Nanobody mutations against a BrnT family toxin

The surface covered by this nanobody runs from the N-terminus of its target, a BrnT family toxin from Planktothricoides, across a short stretch of helix and the loop after it, and onto several strands. It mixes hydrophobic side chains with backbone groups available for hydrogen bonding. Every structure and outcome described here came from prediction, and binding was never measured.

Target sequence: MQLRFEWHEEKAENNLKKHGISFEEAKTVFNDPLSITIADSQHSDNEDRYIDIGRSSQGQLLVVVYTERQANIRIISCRKATKTERKIYEQS

Starting nanobody sequence: EVQLVESGGGLVQAGGSLRLSCAASGSTFSNNAVGWYRQAPGKQRVVVASIDLGGGIDYSNSVKGRFTISRDNAKNTVYLQMNSLKPEDTAVYYCWLKVIFSNTYWGQGTQVTVSS

Computed backbone of the complex, before any changes:
């Protein structure tokens, strides 16, 4: 049984307009073994949120915000990594 | 606790073959991205082969056509079949497992040395 990705299509469209990154590209970050996963403790009391910093299949370094929904990964937002976040990725 | 143990490395003449194995405990390779990186002396760890979350397989250009990655879920083991080995394939080979919601697990590595 394979993991499935889900997202709200309106959020995906808004993310593409705002950040220029599709959620289809964002899900490829989960194939990067060098990615860094951070639990988002500030808002995890309502749902377990996570942040991955990793490289997409297109070579871009992205920050992906997501949560677990039963057996699925729900993508919430995605953007390009900042210079500070790139340094974190490169030093790990 | 997740642990990855590589085996199958060694000394081989150019043109020869080796099969590397990576056995996992504490987690499974099924439904996870898995693969192999290698590190030659004095160089950075670089990609060799991977099986992504969707089951898609990728190889670096330097090994394509010579190496084959496979997975045996019943044995919880990932393999790297290395054929037509060259001296430039000399490296420590690391398996890795990307578990969702966690950071990547790495094995300790197995040495492959290809003599001319």
């Amino acid at each position: 049984m394979q993991l499935r990705f889900e997202w709200h299509e309106e959020k995906a469209e808004n993310n593409l307009k705002k950040h220029g990154i599709s959620f289809e590209e964002a899900k490829t970050v989960f194939n990067d073994p060098l990615s860094i996963t951070i639990a988002d403790s500030q808002h995890s009391d309502n749902e377990d949120r996570y942040i991955d910093i990793g490289r997409s299949s297109q070579g871009q370094l992205l920050v992906v915000v997501y949560t677990e929904r039963q057996a699925n990964i729900r993508i919430i937002s995605c953007r390009k990594a900042t210079k500070t976040e790139r340094k974190i990725y490169e030093q790990s | 606790e997740v642990q990855l143990v590589e085996s199958g490395g060694g000394l081989v003449q150019a043109g020869g073959s080796l099969r590397l194995s990576c056995a996992a405990s504490g987690s499974t390779f099924s439904n996870n991205a898995v693969g192999w990186y290698r590190q030659a002396p004095g160089k950075q760890r670089v990609v060799v082969a991977s099986i992504d979350l969707g089951g898609g397989i990728d190889y670096s250009n330097s090994v394509k056509g010579r190496f084959t990655i496979s997975r045996d879920n019943a044995k919880n083991t990932v393999y790297l079949q290395m054929n037509s080995l060259k001296p430039e394939d000399t490296a420590v080979y690391y398996c890795w497992l990307k578990v969702i919601f966690s950071n990547t697990y790495w094995g300790q590595g197995t040495q492959v040395t290809v003599s001319s």

Numbering is sequential along each chain and follows no antibody scheme. In the starting model, CDR1 lay by the target's M1 and Q2, CDR2 met its F5, F30 and N31, and CDR3 stretched from its P33 past T37 to Y50, Y66 and I73. The nanobody's framework residues Y37 and W106 covered the target's P33 and L34. Each round mutated the best design so far and was compared with it.

The first round made D52L in CDR2, where the aspartate rested against the target's N31. This gave a predicted gain and was carried forward. Leucine lay against the same residue, so the contacts alone do not explain the improvement. Possibly it spared the cost of partly burying a charge that had no salt-bridge partner on the target.

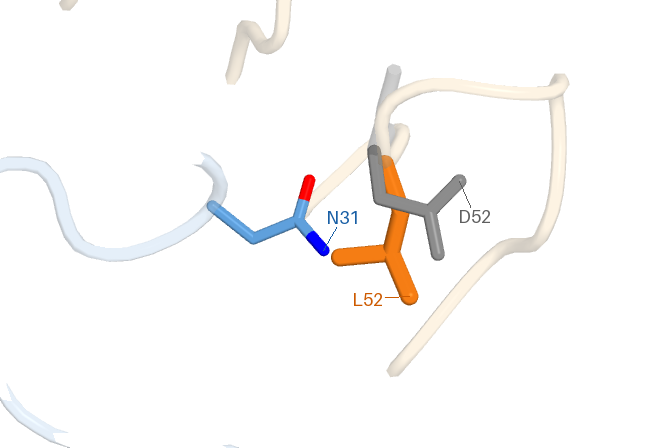
D52L beside the target's N31, with the old side chain in gray, the new one in orange and target residues in blue. In every panel, a dashed line is a polar contact in that particular model; the text goes by what most predictions agree on, which may be fewer bonds.

Round two combined L53D in CDR2 with F101I in CDR3. The leucine had packed against the target's F5 and F30 while its backbone hydrogen-bonded to N31, and the phenylalanine had lain across the target's Y50, Y66 and E68. The predicted loss was large, and the pair was dropped. The nanobody could no longer be placed reliably. A carboxylate against aromatic rings is a plausible cause, but the two mutations cannot be separated.

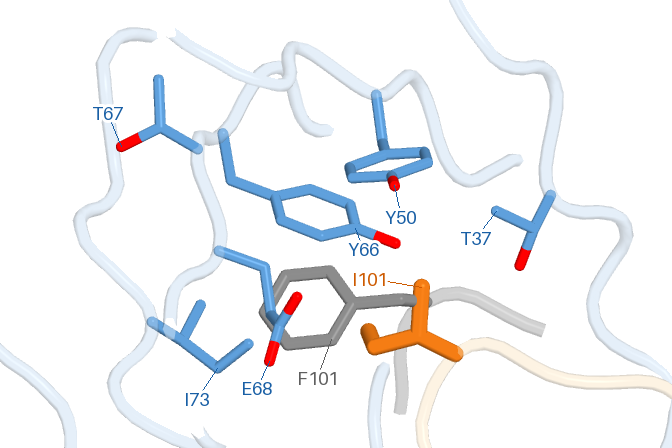
F101I with the target's T37, Y50, Y66, E68 and I73.

Next came G54D, at a CDR2 glycine with no consistent contact with the target. The prediction was essentially unchanged, and glycine stayed. The aspartate only grazed the target's Q2, which suggests a position on the rim, where a charge can remain in water.

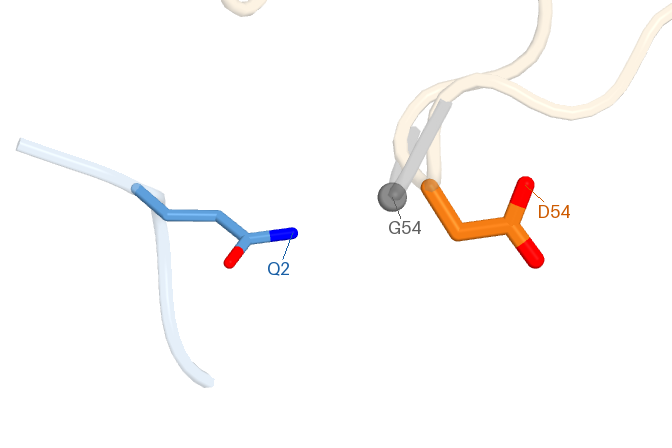
G54D near the target's Q2.

Round four tried T104I in CDR3. The threonine sat against the target's P33 and hydrogen-bonded to its backbone. A large predicted loss followed, and the mutation was discarded. With no dependable model of the complex, the cause is uncertain, though the bulkier isoleucine may not have fitted beside the proline.

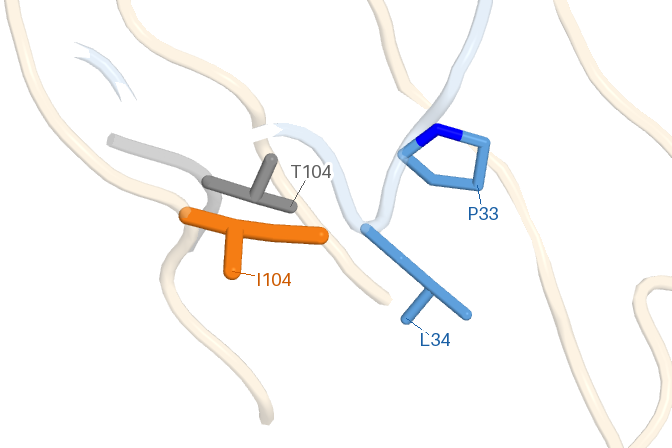
T104I with the target's P33 and L34.

In round five, I100W replaced a CDR3 isoleucine nestled among the target's L3, F30 and I73. The result was a predicted loss, so isoleucine remained. Tryptophan kept contact with L3 but left F30 and I73, probably because its broad, rigid ring could not settle into the same space.

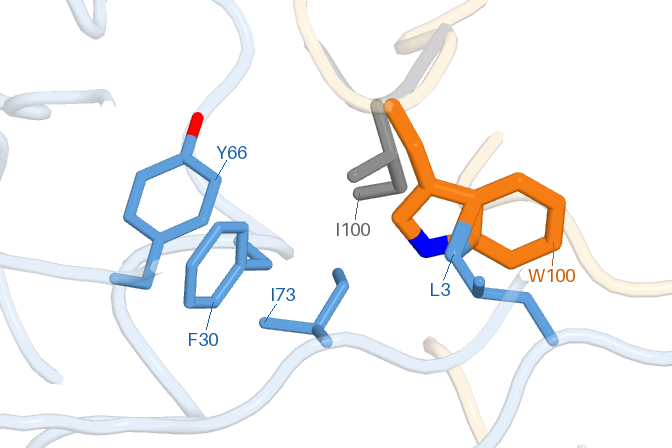
I100W with the target's L3, F30, Y66 and I73.

Round six made L53N, altering the leucine that lay against the target's F5 and F30. It brought a large predicted loss and was rejected. Asparagine kept the backbone bond to the target's N31, added hydrogen bonds to that residue and to the F30 backbone, and touched L3. However, the packing on the aromatic rings was gone, as was a salt bridge from the nanobody's K98 to the target's D52. The new polar contacts apparently could not compensate for leaving a hydrophobic patch poorly covered.

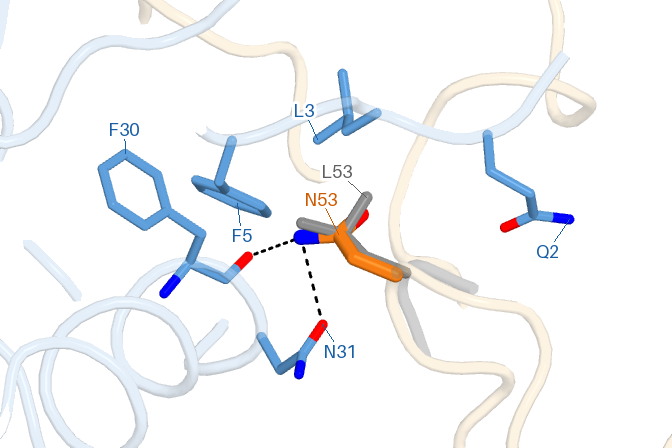
L53N with the target's Q2, L3, F5, F30 and N31.

Round seven turned to CDR1 with N31G. The nanobody's asparagine had leaned on the target's M1 and hydrogen-bonded to its backbone. This made no appreciable predicted difference, and asparagine was retained. Glycine merely brushed the target's M1 and L3, so the bond to the chain end, which is likely to be mobile, seems to have been worth little.

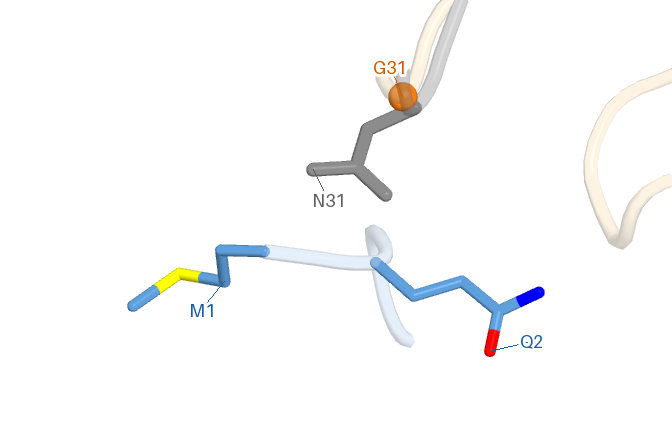
The nanobody's N31G with the target's M1 and Q2.

L53F, in round eight, put an aromatic ring where leucine met the target's F5 and F30. It produced a predicted loss and was set aside. Phenylalanine packed on the target's L3 and F30 and preserved the backbone bond to N31, but missed F5. Shape therefore appeared to matter here as well as hydrophobicity.

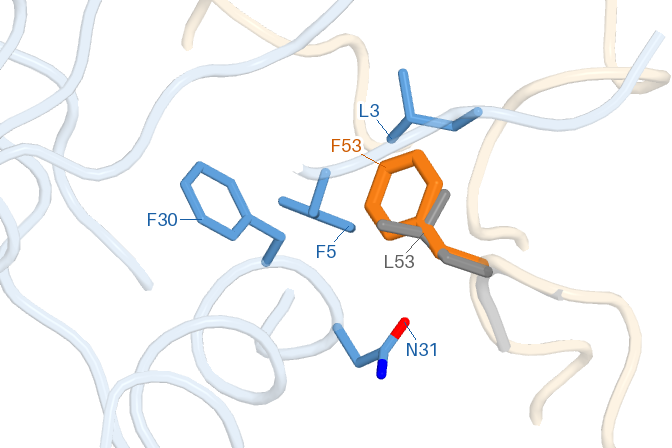
L53F with the target's L3, F5, F30 and N31.

Round nine made I100V, shortening the side chain that sat among the target's L3, F30 and I73. The outcome was neutral in the prediction, and isoleucine stayed. Valine reached the same residues, suggesting that either compact, branched side chain was enough for this site.

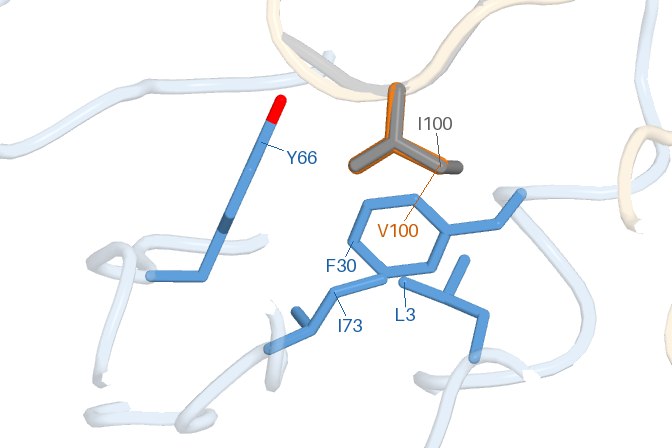
I100V with the target's L3, F30, Y66 and I73.

Round ten paired L53V with F101Y, changing the leucine on the target's F5 and F30 and the ring on its Y50, Y66 and E68. Together they gave a predicted loss, and neither was kept. Valine held the backbone bond to the target's N31 but packed only on L3, while tyrosine kept the old ring's contacts and added I73. The nanobody's K98 also lost its salt bridge. The shorter reach of valine is a reasonable suspect, although neither mutation was tested alone.

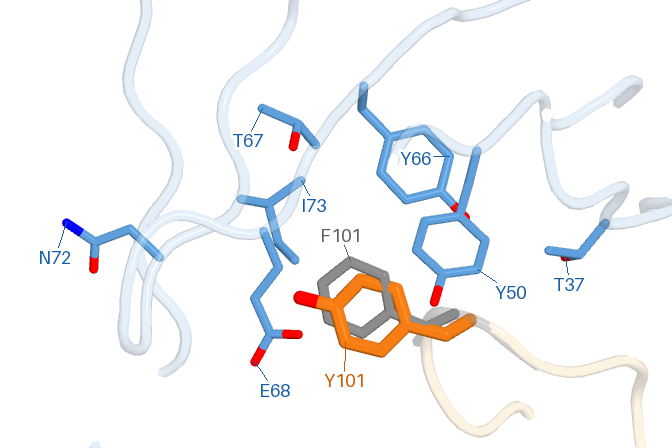
F101Y with the target's T37, Y50, Y66, E68 and I73.

In round eleven, L53I exchanged the leucine against the target's F5 and F30 for its isomer. The prediction hardly moved, and leucine remained in the best design so far. Isoleucine preserved the packing on both rings and the backbone bond to the target's N31, though the nanobody's own N31 stopped packing on the target's M1. An aliphatic side chain of this size seemed to suit the patch with either branching pattern.

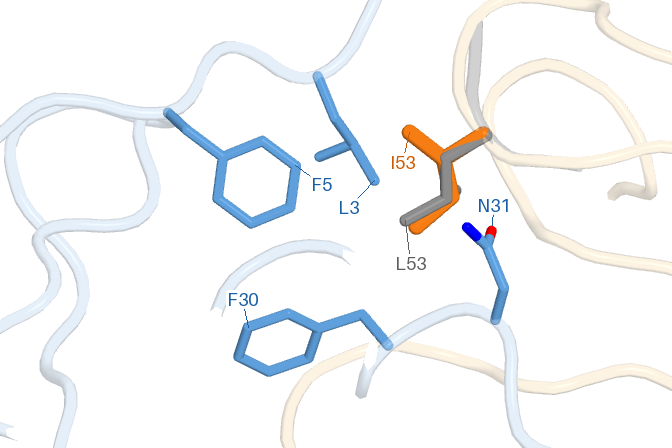
L53I with the target's L3, F5, F30 and N31.

Round twelve made T104A, removing the hydroxyl from the residue that touched the target's P33 and bonded to its backbone. A predicted gain resulted, and alanine joined L52 in the best design so far. It still packed on P33, without the hydrogen bond. Elsewhere, the backbone of the nanobody's G54 bonded to the target's Q2 and its I100 reached the target's Y66, while its K98 lost a hydrogen bond to the target's S35. Taken with T104I, this suggests a tight spot where a smaller side chain let the nanobody seat better.

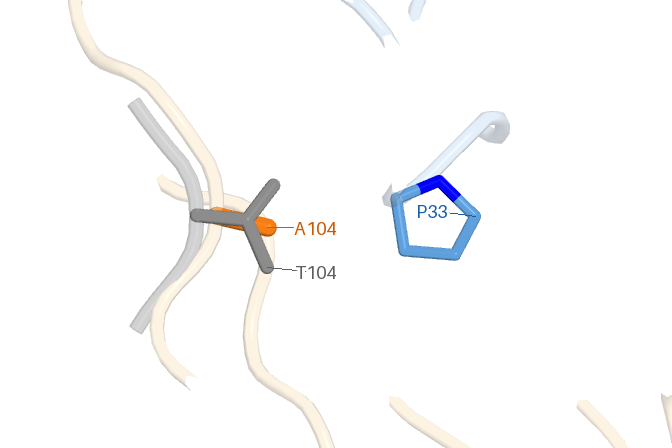
T104A beside the target's P33.

Round thirteen combined L53I with F101A. The leucine lay on the target's F5 and F30, and the phenylalanine by now touched its Y50, Y66, E68 and I73. The pair yielded a predicted gain, and both were carried forward. Isoleucine covered the target's L3 as well as F5 and F30. Alanine packed only on Y50, but its backbone now hydrogen-bonded to the target's Y66. The nanobody's new G54 bond, its I100 contact with Y66 and its K98 salt bridge all disappeared. Since L53I alone had been neutral, F101A probably contributed more, perhaps by letting the CDR3 backbone approach Y66, though that earlier comparison predated T104A.

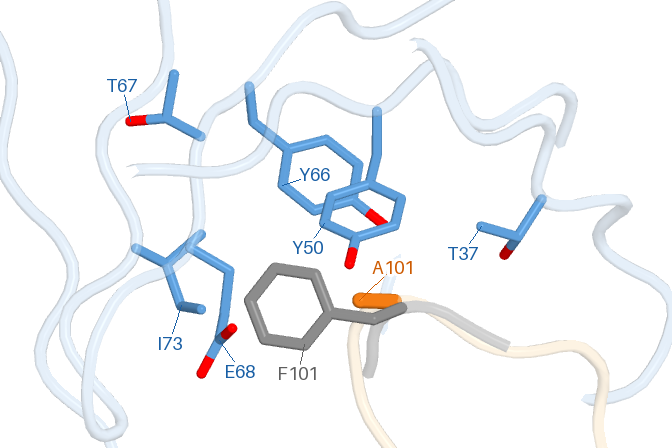
F101A with the target's T37, Y50, Y66, E68 and I73.

Round fourteen changed CDR3 with W96M and N103Q. The tryptophan had packed on the target's P33, and the asparagine had hydrogen-bonded to the backbone of its T37. The predicted loss was large, and both were abandoned. No trustworthy arrangement of the complex emerged. Losing a flat ring against proline could have been responsible, as could lengthening a well-placed amide.

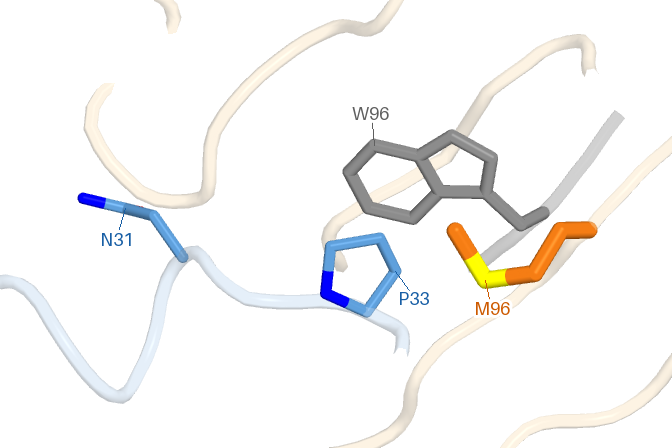
W96M with the target's N31 and P33.

Round fifteen introduced L52G and A101G. The leucine rested on the target's N31, while the alanine touched its Y50 and bonded to Y66 through the backbone. These came out as a predicted loss and were not adopted. G52 scarcely reached the target's N31, and G101 kept the backbone bond but lost Y50. The nanobody's K98 regained the target's S35 and its I100 added F5 and Y66, without making up the difference. Reduced packing or looser loops may explain the result, and either glycine could have contributed.

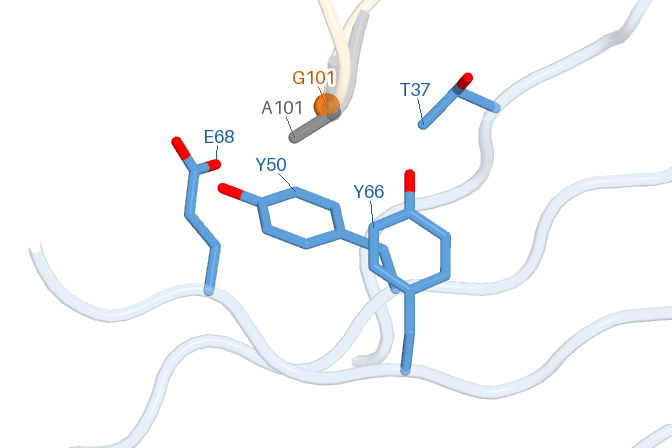
A101G with the target's T37, Y50, Y66 and E68.

Round sixteen tried A104M, at the alanine against the target's P33. It led to a large predicted loss, and alanine stayed. The position of the nanobody became uncertain, as it had with isoleucine here. Even a flexible side chain was apparently too big for the space.

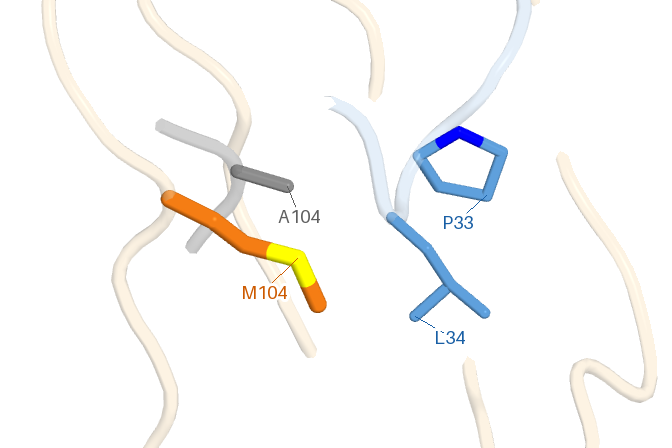
A104M with the target's P33 and L34.

The best design overall came from round thirteen and carried D52L, L53I, F101A and T104A. It showed a large predicted gain over the starting nanobody, with a confidently modelled interface.

Final nanobody sequence: EVQLVESGGGLVQAGGSLRLSCAASGSTFSNNAVGWYRQAPGKQRVVVASILIGGGIDYSNSVKGRFTISRDNAKNTVYLQMNSLKPEDTAVYYCWLKVIASNAYWGQGTQVTVSS

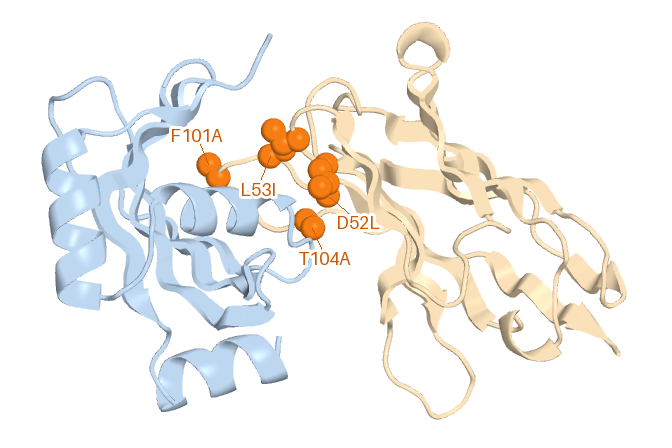
The final complex, with the target in pale blue, the nanobody in pale orange and the side chains that differ from the start as orange spheres.

Against this target, the predictions favor medium-sized aliphatic side chains on the patch formed by its L3, F5, F30 and I73: leucine or isoleucine at nanobody position 53, and isoleucine or valine at 100. They prefer leucine to aspartate at 52, against the target's N31, and alanine at 104, against its P33. Alanine also appears to suit 101, where the backbone can bond to the target's Y66. The nanobody's Y37, W96 and W106 covered the target's P33 and L34 loop, and its K98, S102 and N103 hydrogen-bonded to the target's T37. These are sensible to keep, although none was tested individually. Nanobody positions 31 and 54 look tolerant, and the K98 salt bridge appears dispensable. The predictions argue against polar residues at 53, aromatic bulk at 53 or 100, and above all a large side chain at 104.